Researcher: A tryptophan on a loop marks this site on a putative NUDIX family NTP pyrophosphohydrolase from Beutenbergiaceae. The target sequence is: MATVRSAALAVVRLREAGPEVLLGHMGGPLWTRRERSWSIPKGLYGDDEDPASAARRELAEETGYVWPQDRVLTDLGDFRVTSGKVARVYLGVERDPVPWAEADFVSNTFELEWPPRSGRVQSYPEIDRVEFCRFDRARDVLVAGQVPVVDAIEAALRG

The starting nanobody, numbered sequentially along its chain, is: QVQLVETGGGSVQAGDSLTLSCAASERIASFYAMGWYRQVPGKEREPVAALINEGDPKNYADSVEGRFTISRDNAKNTMYLRMSSLKPEDTAVYYCAALVRTGRRTLYYYWGQGTQVTVSS

Folding the sequences together gives this model.
């Protein structure tokens, strides 16, 4: 049975007070007013796209943050988000100030008939807001399957 | 194309329990969300319960909160609705729904044919 695969790029900025990871709040009416509704920018990719390329593409599409091809990415490996679904996560480290500001944030959109059966097709952002989060906050707000990624980021930063 | 098939409907008495199943023709782990709706003749189809695949959050209509539980088994490609403490007002045709990403920019709803639940006082 084929596993559903996505690729993610965790952008970490190094601050005097400690590292922070860039998270996005998932958009659309199903995520409104929900706990654990934040995600590392990520998306599905096909067999003909390498996962590091997909991670860069999804970060740019969902946030407007372009990670250059010549900048180092650390491969953190695969994380099981839920049964049958795996995310490959890459780490990109920036020193403050980062070359992208929250004012530059732009997300791609998706169309959804909402409410269901209404005939009204509406457009929603994939990510509706962003935040560089300290790791304790990231553990609190991330969708549950991504929480272990924060531990892997910390381990990689120590090494 | 996604096909959804509901089973488990039937006639029961008030206070009884039933579990509905929704089998999918595609991997439910890849769906954006799934849910249950119900319809009484002459009225609009209304939401009952929903499950979003990312993070696994669940929603329930106020009228069923505490009595119904939505769940899934990704390995069996099946979603469930466990209905307890059933009331006559729960009588309806119950529909399984799936919200599926098609292409890069669109989520589409797919619907099952429905299964009748009848609750007698």
């Amino acid at each position: 049975m084929a596993t559903v695969r996505s690729a993610a790029l965790a952008v970490v900025r190094l601050r005097e007070a400690g590292p922070e990871v860039l998270l996005g709040h998932m958009g659309g009416p199903l995520w409104t007013r929900r706990e654990r509704s934040w995600s590392i920018p990520k998306g599905l990719y096909g067999d003909d796209e390498d996962p590091a390329s997909a991670a860069r593409r999804e970060l740019a599409e969902e946030t407007g943050y372009v990670w250059p091809q010549d900048r180092v990415l650390t491969d953190l490996g695969d994380f099981r988000v839920t049964s049958g679904k795996v995310a490959r996560v890459y780490l990109g480290v920036e020193r403050d100030p980062v070359p992208w500001a929250e004012a530059d944030f732009v997300s791609n959109t998706f169309e959804l008939e909402w409410p269901p059966r209404s005939g009204r097709v509406q457009s929603y952002p994939e990510i509706d807001r962003v935040e560089f989060c300290r790791f304790d906050r990231a553990r609190d707000v991330l969708v549950a399957g991504q929480v272990p990624v924060v531990d892997a980021i910390e381990a990689a930063l120590r090494g | 194309q996604v096909q959804l098939v509901e089973t488990g409907g039937g006639s029961v008495q008030a206070g009884d329990s039933l579990t509905l199943s929704c089998a999918a023709s595609e991997r439910i782990a890849s769906f954006y969300a799934m849910g249950w709706y119900r319809q009484v003749p002459g009225k609009e189809r209304e939401p009952v319960a929903a499950l979003i695949n990312e993070g696994d959050p669940k929603n329930y209509a106020d009228s069923v909160e505490g009595r119904f539980t939505i769940s899934r088994d990704n390995a069996k490609n099946t979603m469930y609705l466990r209905m307890s403490s059933l009331k006559p007002e729960d009588t309806a045709v119950y529909y399984c729904a799936a919200l599926v990403r098609t292409g890069r920019r669109t989520l589409y709803y797919y619907w099952g044919q429905g299964t009748q639940v009848t609750v007698s006082s």

Modeller: Every complex here is a model, and every outcome a prediction drawn from it rather than a measurement. Each step changes the parent sequence, the best binder so far.

Researcher: The first step is Tyr32Met with Lys58His. In CDR1, Tyr32 rests on target Leu30 and hydrogen-bonds to target Trp31, while CDR2's Lys58 grazes target Arg34.

Modeller: Predicted affinity is lower. Met32 only brushes target Leu30, and His58 has no lasting contact. Methionine lacks tyrosine's hydroxyl, so the missing hydrogen bond may contribute.

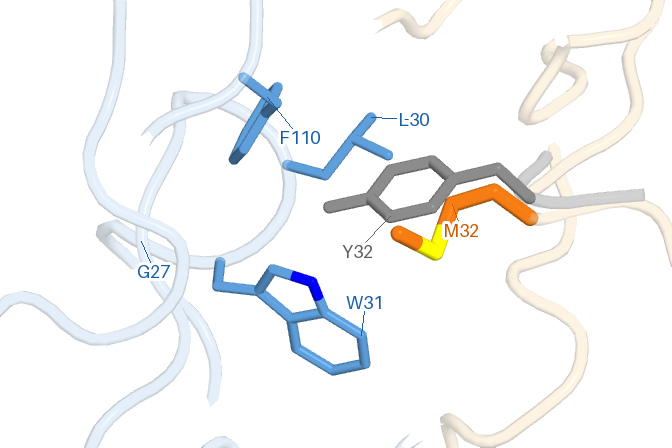
Tyr32Met is shown near target Leu30 and Trp31, with the old side chain gray, the new one orange and target residues blue. Dashes in these pictures mark polar contacts in a single prediction; the text follows the consensus of the predictions, so the two can differ.

Researcher: What about Arg27Phe with Arg101Ile? CDR1's Arg27 touches target Met1 and bonds to the target's Ala2 backbone; CDR3's Arg101 forms a salt bridge with target Glu126.

Modeller: Predicted binding is essentially unchanged, so the parent sequence stays. Phe27 lies against target Ala2, and Ile101 grazes target Leu44. The salt bridge may be dispensable, or offset by gains elsewhere.

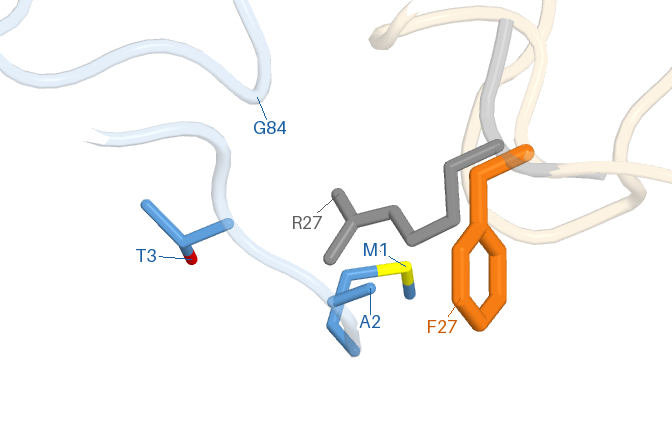
Arg27Phe is shown with target Met1, Ala2 and Thr3.

Researcher: Next come Glu54Arg and Thr106Tyr. CDR2's Glu54 pairs with target Lys42 and Lys85, hydrogen-bonds to Gln146 and touches Met26, Trp31 and Val143. CDR3's Thr106 skims target Glu111.

Modeller: The calculation disfavors this pair. Tyr106 leans on target Glu111. Arg54 keeps the packing but loses the polar links and brings positive charge near target Lys42, the likely cost.

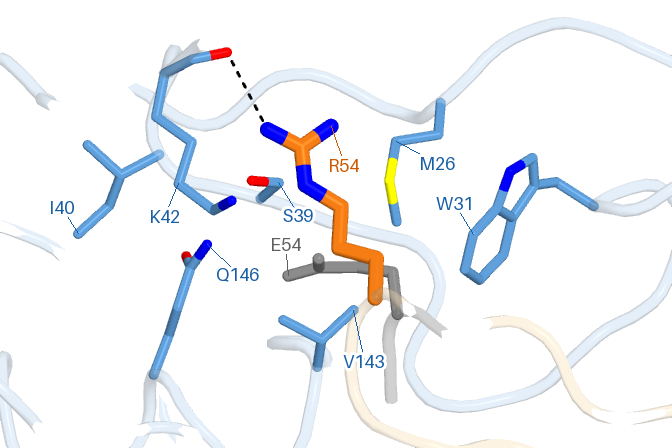
Glu54Arg is shown with target Trp31, Lys42 and Gln146.

Researcher: And Arg104Lys with Arg105Ser, in CDR3? Arg104 has no stable partner. Arg105 touches target Asn108 and bonds backbone to backbone with target Glu111.

Modeller: Predicted affinity increases, and both changes carry forward. Ser105 keeps the backbone bond, which needs no long side chain, and Lys104 has no firm contact in this model. The contacts don't explain the gain.

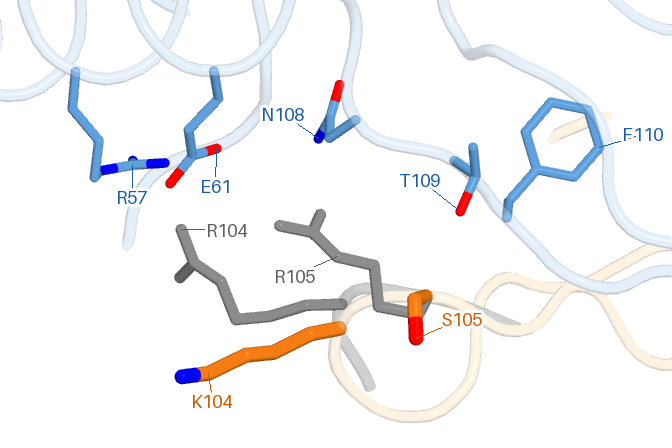
Arg104Lys and Arg105Ser are shown with target Arg57, Glu61 and Asn108.

Researcher: Now Gly55Ile with Leu107Tyr. CDR2's Gly55 skims target Val81, Val143 and Ala144. CDR3's Leu107 nestles against target Phe110 and Leu112 and bonds to Glu111's backbone.

Modeller: Predicted binding is reduced. Ile55 reaches target Thr82 and Ala144, but Tyr107 loses target Leu112, and binder Glu54 loses both salt bridges. Bulk at position 55 may displace its neighbor.

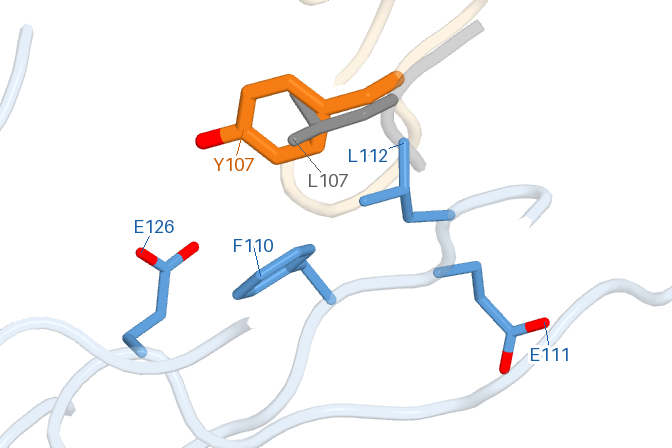
Leu107Tyr is shown with target Phe110, Glu111 and Leu112.

Researcher: What of Gly55Phe, at that same glycine, with Tyr109Gly? CDR3's Tyr109 lies on target Leu112 and Pro116.

Modeller: Predicted affinity is far lower, and no reliable arrangement of the complex emerges. Crowding at 55 and removing the ring at 109 are both plausible causes.

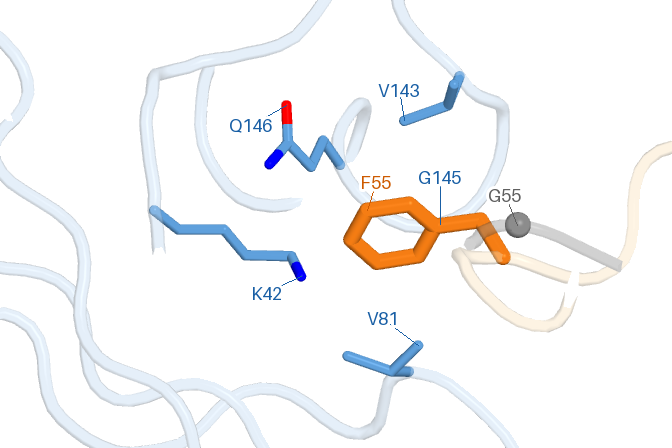
Gly55Phe is shown with target Val81, Val143 and Gln146.

Researcher: Then Ser30Gly and Asn53Ile. CDR1's Ser30 brushes target Val4; CDR2's Asn53 brushes target Thr82 and Lys85.

Modeller: This step is favored by the calculation and becomes the parent sequence. Gly30 still grazes target Val4. Ile53's backbone bonds to target Thr82, and framework Arg72 and Asn74 gain hydrogen bonds to target Ser83. The binder perhaps seats better there, though neither change is isolated.

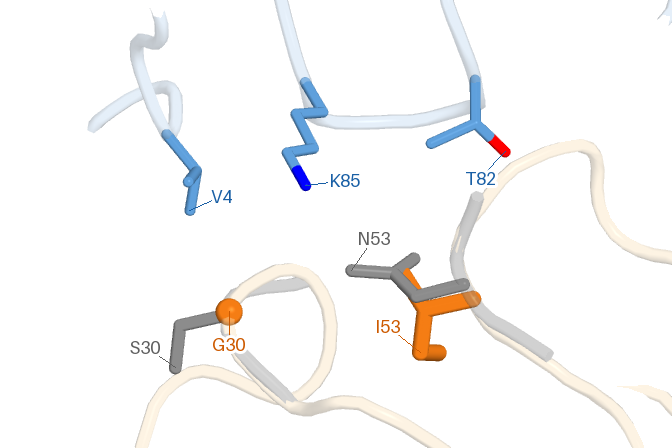
Ser30Gly and Asn53Ile are shown with target Val4, Thr82 and Lys85.

Researcher: How about Ala33Val with Ser105Asn? CDR1's Ala33 just reaches target Leu30, and Ser105 has its backbone bond to target Glu111.

Modeller: Predicted affinity decreases sharply. Both contacts persist, but binder Ile52 leaves target Leu30 and binder Pro57 leaves target Trp31. The branched valine might disturb the adjacent CDR2.

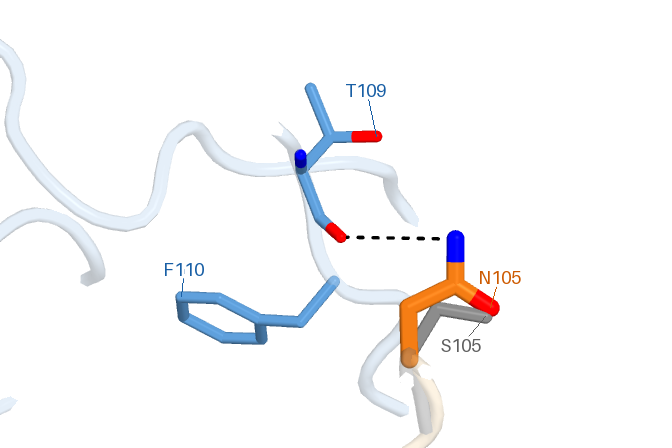
Ser105Asn is shown with target Thr109 and Phe110.

Researcher: And Ala29Leu with Ser105His? CDR1's Ala29 sits against target Val4 and Gly84, and Ser105 bonds as before.

Modeller: Predicted binding is greatly reduced. Leu29 meets target Ser83, Gly84 and Lys85, and His105 adds a bond to the target's Thr109 backbone. However, binder Ile53, Glu54 and Arg72 lose links to target Thr82, Lys85 and Ser83 respectively. Leucine may push that stretch away.

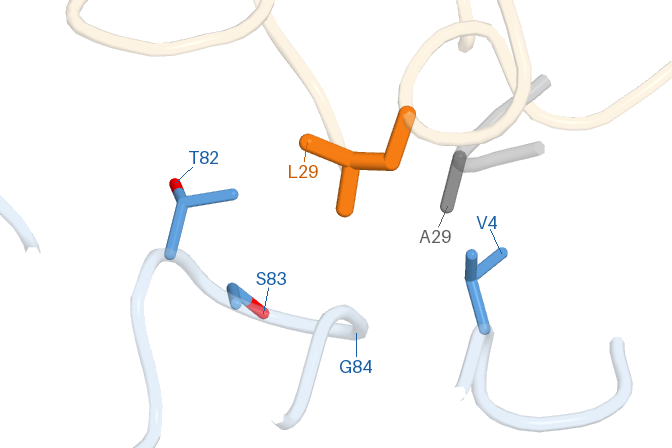
Ala29Leu is shown with target Val4, Ser83 and Gly84.

Researcher: Next, Arg101Leu and Tyr109Met. Arg101 pairs with target Glu126, and Tyr109 covers target Leu112 and Pro116.

Modeller: Here predicted affinity is lower. Leu101 finds no partner, Met109 keeps only target Pro116, and hydrogen bonds to target Thr82 and Ser83 disappear. Since the step containing Arg101Ile is neutral, the missing ring is the likelier cause.

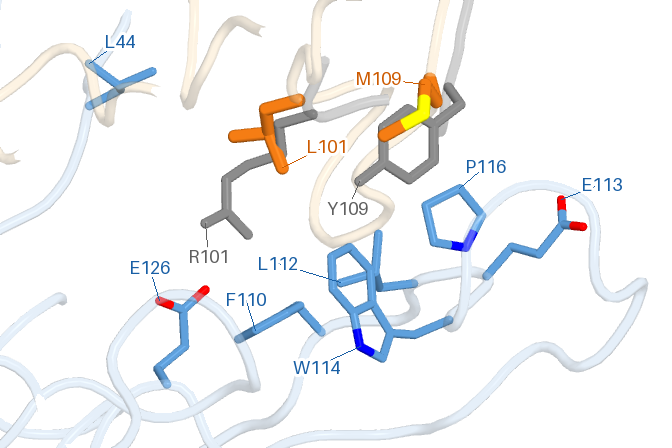
Arg101Leu and Tyr109Met are shown with target Leu112, Pro116 and Glu126.

Researcher: What if Tyr32Met and Leu107Tyr come together? Tyr32 engages target Leu30 and Trp31; Leu107 engages target Phe110, Glu111 and Leu112.

Modeller: The calculation strongly disfavors them. Met32 rests on target Leu30 without bonding to Trp31, and Tyr107 again loses target Leu112. Both losses could matter.

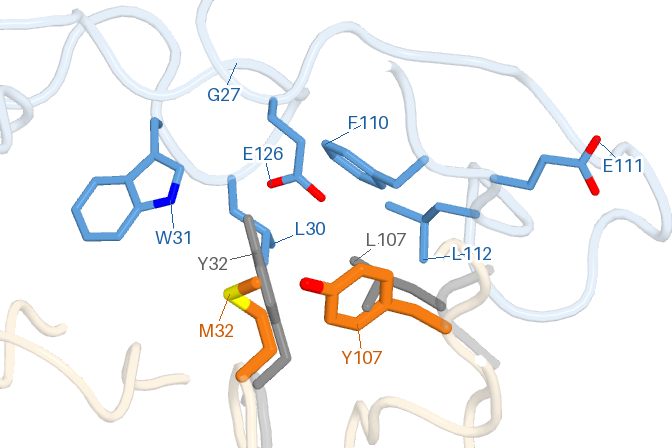
Tyr32Met and Leu107Tyr are shown with target Leu30, Trp31, Phe110 and Leu112.

Researcher: Now Lys104Tyr with Leu107Asn. In the current model, Lys104 forms a salt bridge with target Glu61, near target Arg57. Leu107 sits as before.

Modeller: Predicted affinity drops steeply. Tyr104 has no lasting contact. Asn107 adds a bond to the target's Glu111 backbone but abandons Phe110 and Leu112. A small polar side chain probably suits that hydrophobic patch poorly.

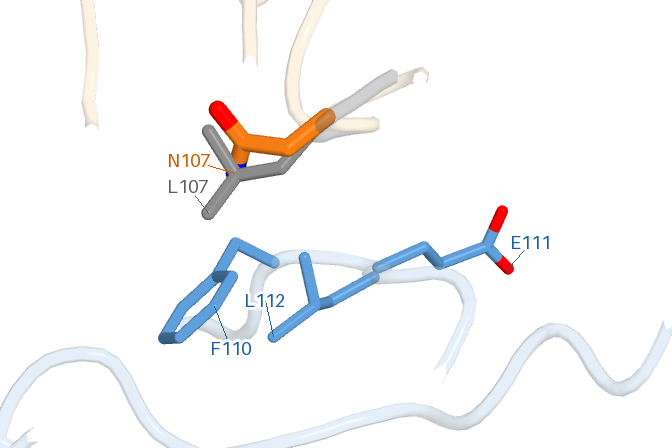
Leu107Asn is shown with target Phe110, Glu111 and Leu112.

Researcher: And Pro57Tyr with Tyr109Trp? CDR2's Pro57 touches target Trp31 and Arg34, and Tyr109 touches target Leu112 and Pro116.

Modeller: Predicted binding is improved, and both changes join the parent sequence. Each keeps its contacts. Tyr57 adds packing and a hydrogen bond with target Arg36, while Trp109 reaches target Trp114 and bonds to Glu113's backbone. Both rings plausibly help by covering more surface while donating a hydrogen bond.

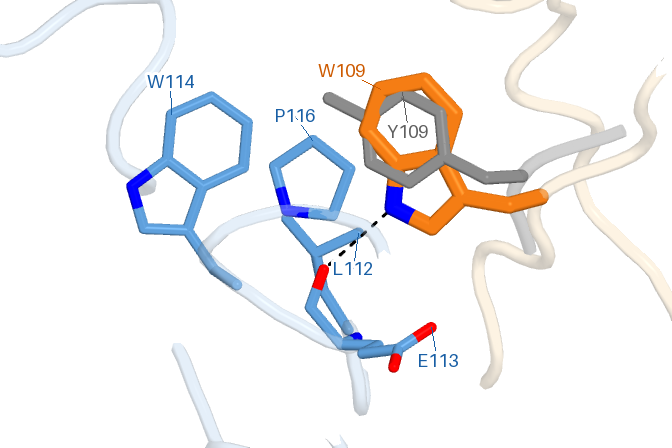
Tyr109Trp is shown with target Leu112, Glu113, Trp114 and Pro116.

Researcher: What about Gly55Leu with Tyr57Trp? Gly55 skims target Thr82 and Val143; Tyr57 spans target Trp31, Arg34 and Arg36.

Modeller: Predicted affinity is much lower. Leu55 meets target Trp31 and Val143, but Trp57 holds no stable contact, and binder residues 52 to 54 each lose one. The added bulk seems to unsettle CDR2.

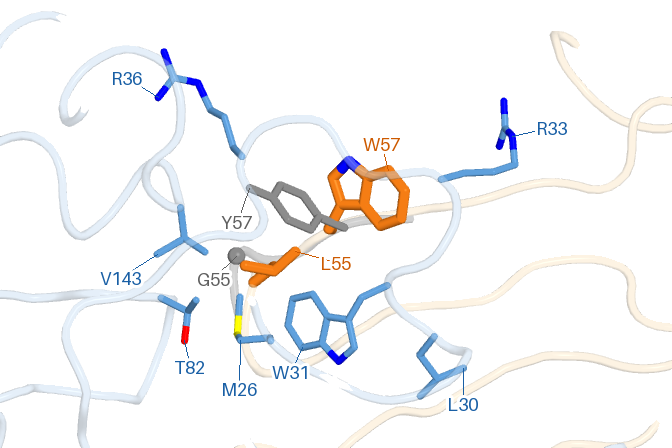
Gly55Leu and Tyr57Trp are shown with target Trp31, Arg36 and Val143.

Researcher: Then Thr106Ser with Leu107Trp. Thr106 grazes target Phe110 and Glu111, and Leu107 lies against target Phe110 and Leu112, bonded to Glu111's backbone.

Modeller: The pair is heavily disfavored by the calculation. Trp107 retains all those contacts and Ser106 still skims target Glu111, so the contacts offer little explanation.

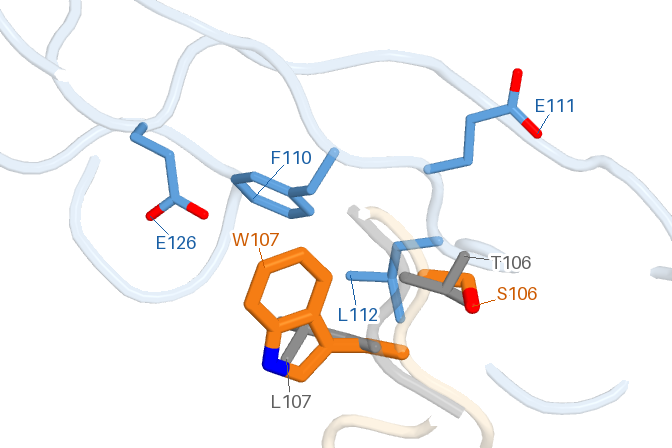
Thr106Ser and Leu107Trp are shown with target Phe110, Glu111 and Leu112.

Researcher: Which design is best overall?

Modeller: The one carrying Ser30Gly, Asn53Ile, Pro57Tyr, Arg104Lys, Arg105Ser and Tyr109Trp. Its modelled interface is confident, and its predicted affinity is far higher than at the start: QVQLVETGGGSVQAGDSLTLSCAASERIAGFYAMGWYRQVPGKEREPVAALIIEGDYKNYADSVEGRFTISRDNAKNTMYLRMSSLKPEDTAVYYCAALVRTGKSTLYWYWGQGTQVTVSS

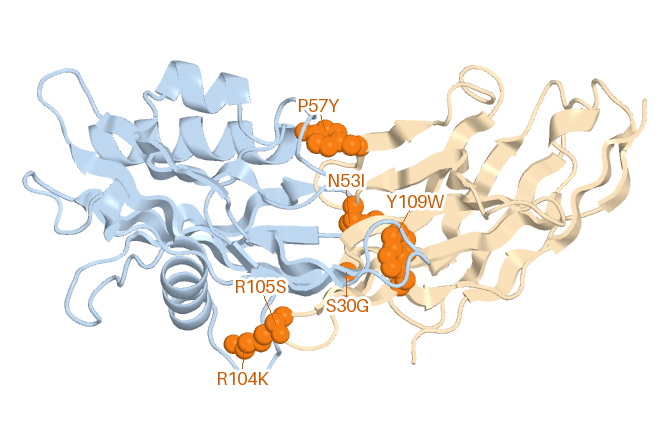
The whole final complex is shown with the target pale blue, the binder pale orange and side chains that differ from the start as orange spheres.

Researcher: What does this target want from a binder?

Modeller: Changes always come in pairs here, so individual preferences are inferred. The predictions favor tyrosines at binder positions 32 and 57, with Ile52, around the target's Trp31 loop. They favor an acid at 54 between target Lys42 and Lys85, and hydrogen bonds from binder Ile53, Arg72 and Asn74 to target Thr82 and Ser83. In CDR3, they favor Ser105 and Leu107 paired with the target's Glu111 backbone, leucine against target Phe110 and Leu112, and tryptophan at 109 reaching target Trp114 and Pro116.

They disfavor positive charge at binder position 54, larger residues at 29, 33 and 55, tryptophan at 57, aromatic or polar replacements at 107, and losing the ring at 32 or 109.